The target was the carrier domain of the nonribosomal peptide synthetase sirP from Leptosphaeria maculans.

Target sequence: PIEGTTERIIQEIWKDLIPELGEVSALDNFLQIGGHSLLQARLTRQLGMALGNRIPLRIVIQNPVLRDLALAIDKHI

Starting antibody Fv, numbered sequentially along each chain: VH: QITLKESGPTLVKPTQTLTLTCTFSGFSPDVIYTVDSWIRQPPGKALEWLALIDFADLKHNNPSLKSRLTVTKDTSKNQVVLTMTNMDPVDTATYYCARLELETDEEYWGQGTLVTVSS VL: DIQMTQSPSSLSTSVGDRVTITCRASQGVSKWLAWYQQKPGKAPKLLIYEASSLQSGVASRFSGSGSGTDFTFTISSLQPEDVATYFCQQDYAFPYTFGQGTKLEIK

Every structure and binding effect here was predicted by computation, not measured.

## Round 1: Two aromatic rings

Let's begin with heavy Y33F and heavy F55Y. The tyrosine lay against target L57, R58 and I61, and the phenylalanine against target S37 and I61.

The pair was predicted to leave the antibody binding less tightly, so the starting design remained the current lead. No reliable placement emerged, leaving no contacts to explain why.

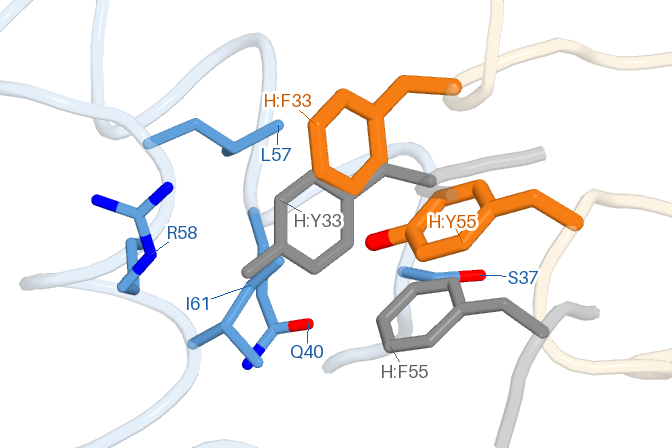
Heavy F55Y and Y33F near target S37, L57, R58 and I61, with old side chains gray, new ones orange and target residues blue. Only one of the repeated predictions is pictured each time, with dashes for its possible hydrogen bonds; the text follows the consensus of the predictions, so the two can differ.

## Round 2: Heavy 103, light 92

Next came heavy E103F and light Y92M. The glutamate rested on target L57, the tyrosine on target P19.

The prediction flagged this pair as far looser than the current lead. Again the modelled complex was too uncertain to interpret.

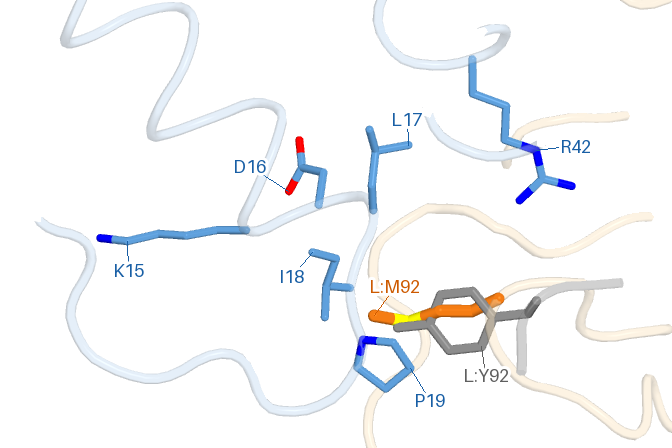
Light Y92M near target D16, L17 and P19.

## Round 3: Heavy 105

Now consider heavy D105T, which replaced an aspartate in CDR-H3 that formed a salt bridge with target R45.

In terms of predicted binding, this was an improvement, and it became the current lead. Threonine packed against R45. Since light E50 already paired with that arginine, a second acid may not have repaid the cost of shedding its water.

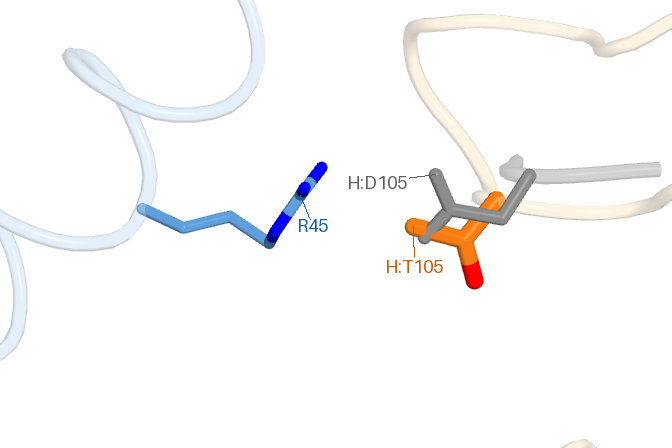
Heavy D105T beside target R45.

## Round 4: Heavy 58 and 60

Heavy L58H and H60S changed two CDR-H2 residues that only grazed target H36.

Under these changes, the modelled interface became stronger, and both were carried forward. Neither new side chain held a steady contact with the target, so the contacts did not explain the gain.

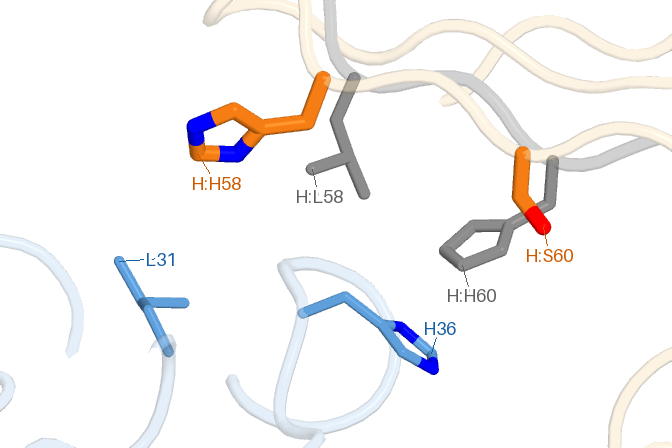
Heavy L58H and H60S near target L31 and H36.

## Round 5: Heavy 54, light 92

Heavy D54T came with light Y92R. The aspartate touched and hydrogen-bonded to target S37, while the tyrosine lay on target P19.

With both made, the antibody was expected to bind far worse, and the current lead stood. Yet threonine kept both S37 contacts, and arginine kept P19 while adding a hydrogen bond to the target's D16 backbone. Heavy H58 gained target H36, but heavy L102 lost target S37. Perhaps that disturbed packing outweighed the extra bond.

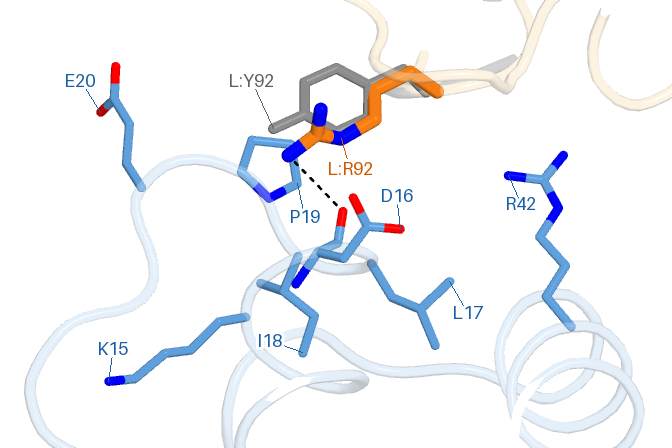
Light Y92R near target D16, L17 and P19.

## Round 6: Heavy 33, light 32

Heavy Y33D and light W32R swapped rings for charges. The tyrosine covered target L57, R58 and I61, and the tryptophan covered target L17, R42 and Q46.

These changes left predicted binding far less tight than in the current lead. Aspartate reached only L57, and arginine put its positive charge beside that of R42. The antibody shifted, and heavy L102 came off target S37 and L38. Lost packing and repulsion probably outweighed a new salt bridge between heavy E103 and target R54.

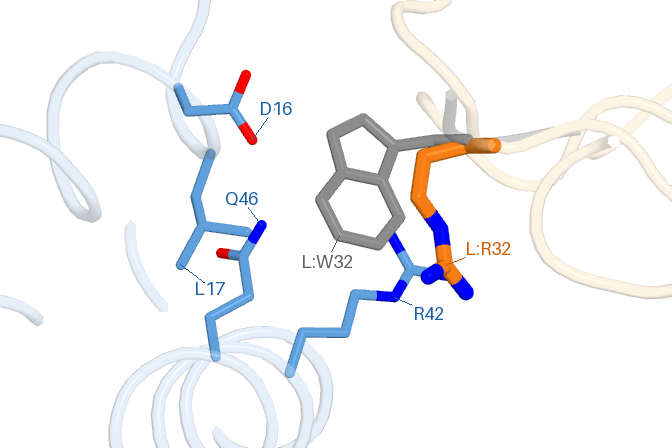
Light W32R near target L17, R42 and Q46.

## Round 7: Heavy 60, light 92

Here heavy S60H accompanied light Y92R. The serine had no lasting target contact, and the tyrosine sat on target P19.

The computation flagged the pair as tighter, making it the current lead. Histidine brushed target H36, while arginine kept P19 and hydrogen-bonded to the backbone of target D16 and L17. Light F94 gained target L38, although heavy T105 lost target R45 and light S30 lost its bond to D16.

Arginine suits exposed carbonyls at a helix end, which may explain the gain. Looking back, this also cast suspicion on heavy D54T in round 5.

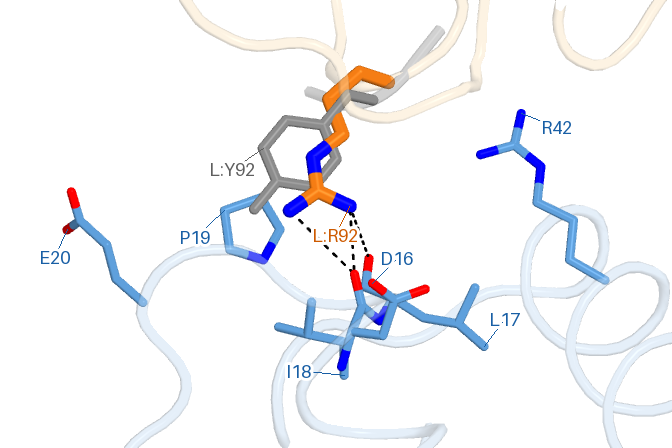
Light Y92R beside target D16, L17 and P19.

## Round 8: Heavy 102, light 92

Take heavy L102Y with light R92T. The leucine nestled against target S37, L38 and A41, and the arginine engaged target D16, L17 and P19.

For predicted binding, this was a large step backward from the current lead. Tyrosine may have been too bulky or threonine too short, but without a dependable structure those were only guesses.

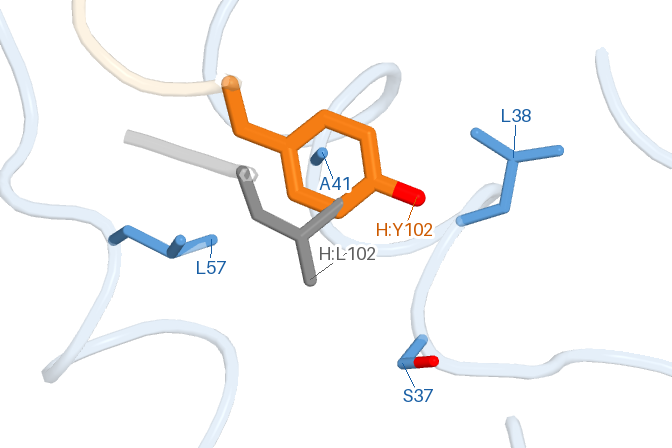
Heavy L102Y near target S37, L38 and A41.

## Round 9: Heavy 102 alone

Heavy L102V changed only that leucine, with its contacts to target S37, L38 and A41.

Under this change, the computed interface became much weaker than the current lead's. Valine reached only A41, and heavy Y33 lost target R58, though light S30 regained its bond to target D16. Being hydrophobic was apparently not enough without leucine's reach.

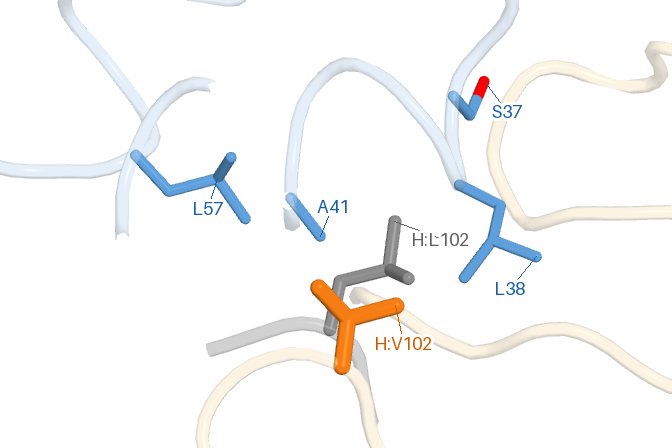
Heavy L102V near target S37, L38 and A41.

## Round 10: Heavy 54 and 58

Back in CDR-H2, heavy D54Q joined heavy H58L. The aspartate hydrogen-bonded to target S37, and the histidine skimmed target L31.

Once both were made, the antibody was predicted to bind far worse than the current lead. Glutamine kept the S37 bond and added one to its backbone, leucine packed on target H36, and light F94 lost target L38. Notice that more hydrogen bonds were no guarantee. These contacts hardly accounted for so large a drop.

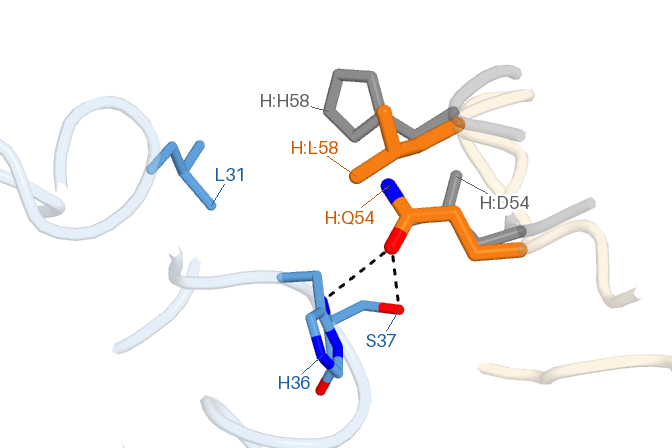
Heavy D54Q and H58L near target L31, H36 and S37.

## Round 11: Histidine and arginine

Heavy H60R was paired with light R92Y. The histidine just reached target H36, while the arginine touched target P19 and bonded to the D16 and L17 backbone.

The pair was expected to leave the antibody less tightly bound than the current lead. Heavy R60 only brushed target G35 and H36. Tyrosine kept P19 without the backbone bonds, and heavy V35 and light F94 both lost target L38. Those losses were a plausible cause.

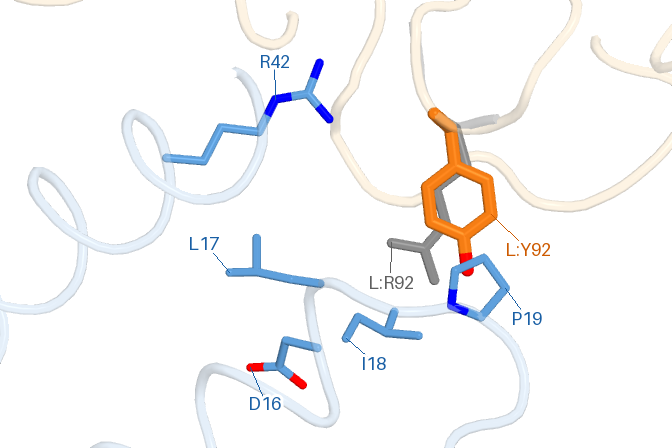
Light R92Y near target D16, L17 and P19.

## Round 12: Heavy 58, light 50

Then came heavy H58L and light E50Q. The histidine lightly touched target L31, and the glutamate formed a salt bridge with target R45.

The prediction marked this variant as far looser than the current lead. Leucine settled on target H36, but glutamine merely grazed target R42. With heavy D105 already gone, R45 had lost its remaining salt bridge, which probably mattered, though the change was not tested alone.

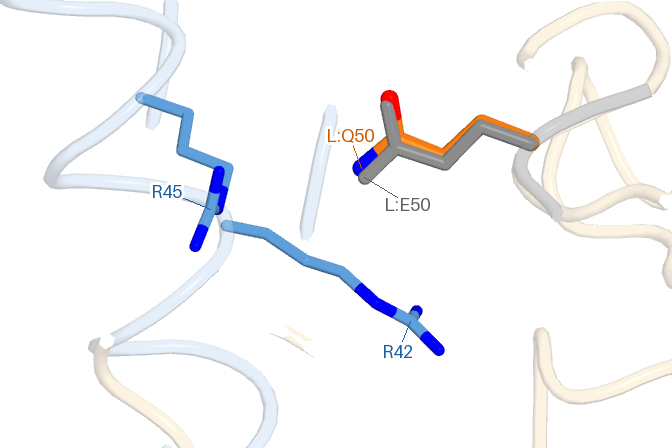
Light E50Q near target R42 and R45.

## Round 13: Heavy 30, light 92

Heavy D30P arrived with light R92Y. The aspartate made no consistent target contact, whereas the arginine held target D16, L17 and P19.

In modelled binding, this was a step back from the current lead. Proline found no steady partner either. Tyrosine retained only P19, and light F94 again lost target L38. The echo of round 11 suggested that the arginine's backbone bonds counted.

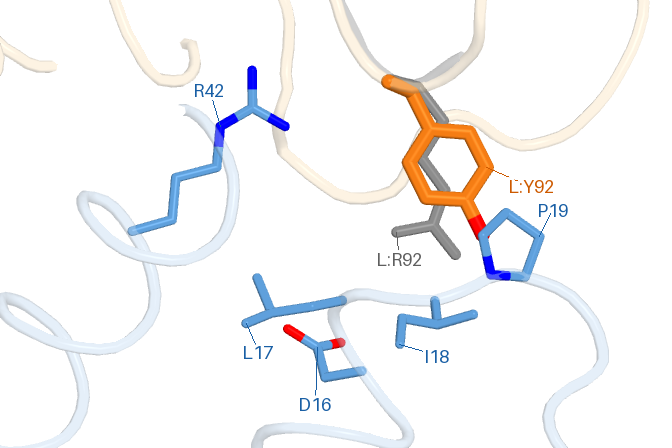
Light R92Y beside target D16, L17 and P19.

## Round 14: Heavy 102, light 94

Now picture heavy L102D with light F94M. The leucine met target S37, L38 and A41, and the phenylalanine spanned target H36 and L38.

Under this pair, the predicted interface became far weaker than the current lead's. Aspartate kept A41 and made a backbone hydrogen bond with target R45, while methionine kept only H36. Both had let go of L38, and placing a charge in that largely nonpolar patch was probably costly too.

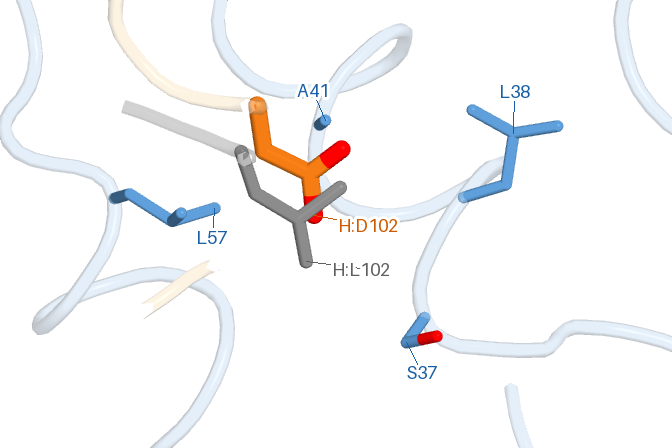
Heavy L102D near target S37, L38 and A41.

## Round 15: Heavy 33 and 102

Heavy Y33F and L102F introduced two phenylalanines. The tyrosine touched target L57, R58 and I61, and the leucine target S37, L38 and A41.

With these in place, the antibody was computed to bind much worse than the current lead. Heavy F33 lost R58, while heavy F102 kept leucine's partners and added L57. The missing hydroxyl or an awkwardly fitting ring might have been responsible, but the contacts did not settle it.

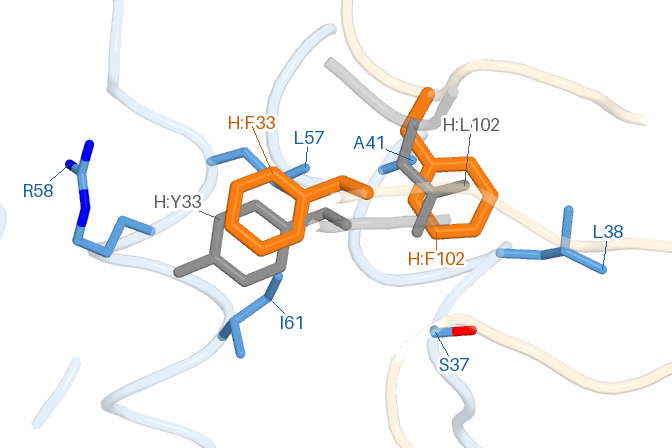
Heavy L102F and Y33F near target S37, L38, A41, L57, R58 and I61.

## Round 16: Heavy 52 and 55

Heavy L52K went in with heavy F55L. The old leucine scarcely reached target L38, and the phenylalanine leaned on target S37 and I61.

The changes were predicted to leave binding far less tight than in the current lead. Lysine hydrogen-bonded to target H36, but heavy L55 held no stable contact, and heavy V35 and light F94 lost L38. The polar gain apparently could not replace that packing.

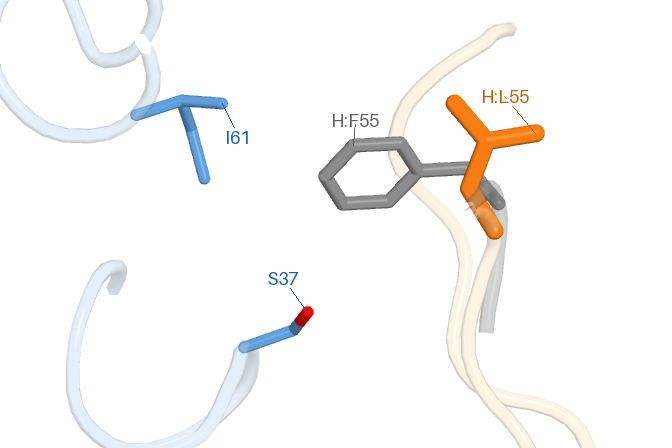
Heavy F55L near target S37 and I61.

## Round 17: Light 92 and 96

Light R92Y and Y96S both fell in CDR-L3. The arginine engaged target D16, L17 and P19, and the old tyrosine rested on target L38.

The computation flagged this pair as looser than the current lead. Light Y92 kept only P19, serine made no steady contact, and light F94 slipped off L38. Both the missing backbone bonds and the thinner cover over L38 may have contributed.

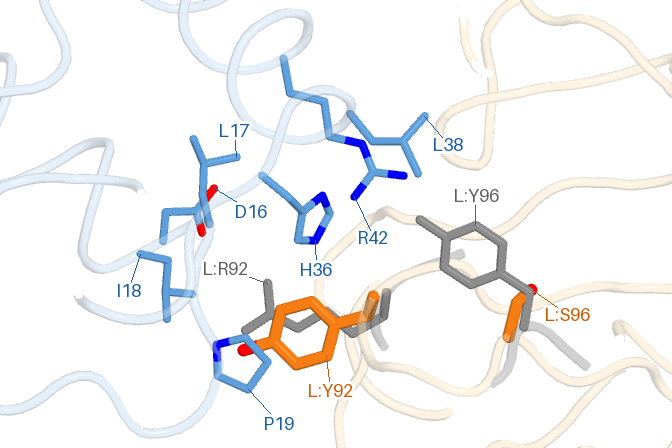
Light R92Y and Y96S near target D16, L17, P19 and L38.

## What the predictions favored

The best design came from round 7 and carried heavy L58H, heavy D105T and light Y92R. It was predicted to bind far better than the start, through a confidently modelled interface.

Final sequence: VH: QITLKESGPTLVKPTQTLTLTCTFSGFSPDVIYTVDSWIRQPPGKALEWLALIDFADHKHNNPSLKSRLTVTKDTSKNQVVLTMTNMDPVDTATYYCARLELETTEEYWGQGTLVTVSS VL: DIQMTQSPSSLSTSVGDRVTITCRASQGVSKWLAWYQQKPGKAPKLLIYEASSLQSGVASRFSGSGSGTDFTFTISSLQPEDVATYFCQQDRAFPYTFGQGTKLEIK

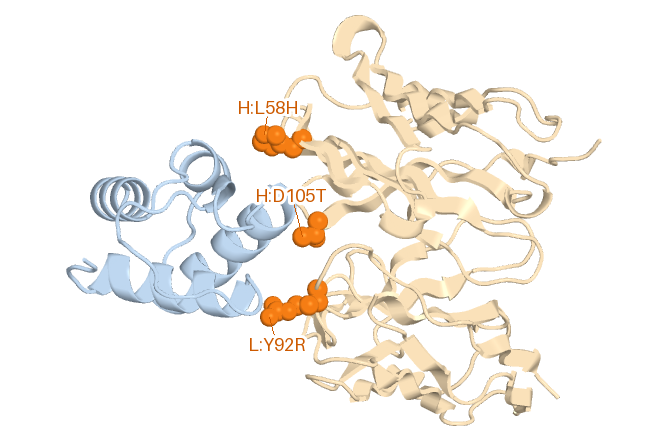
The whole final complex, with the target pale blue, the binder pale orange and side chains that differ from the start as orange spheres.

So what did this target want? The predictions favored leucine at heavy 102, fitted against target S37, L38 and A41, with heavy V35 and light F94 and Y96 also surrounding L38. They favored aromatic cover from heavy Y33 and F55 around target I61, and from light W32 over target L17 and R42.

Among polar groups, they favored aspartate at heavy 54 for target S37, acids at light 50 and 91 for target R45 and R42, and arginine at light 92 for the target's D16 and L17 backbone. At heavy 105, neutral threonine beat another acid.

Most changes came in pairs, so only heavy 102 and 105 had direct single-change evidence. With that caution, the predictions argued against shrinking, enlarging or charging heavy 102, uncovering target L38, placing a positive charge against target R42, or leaving target R45 without an acidic partner.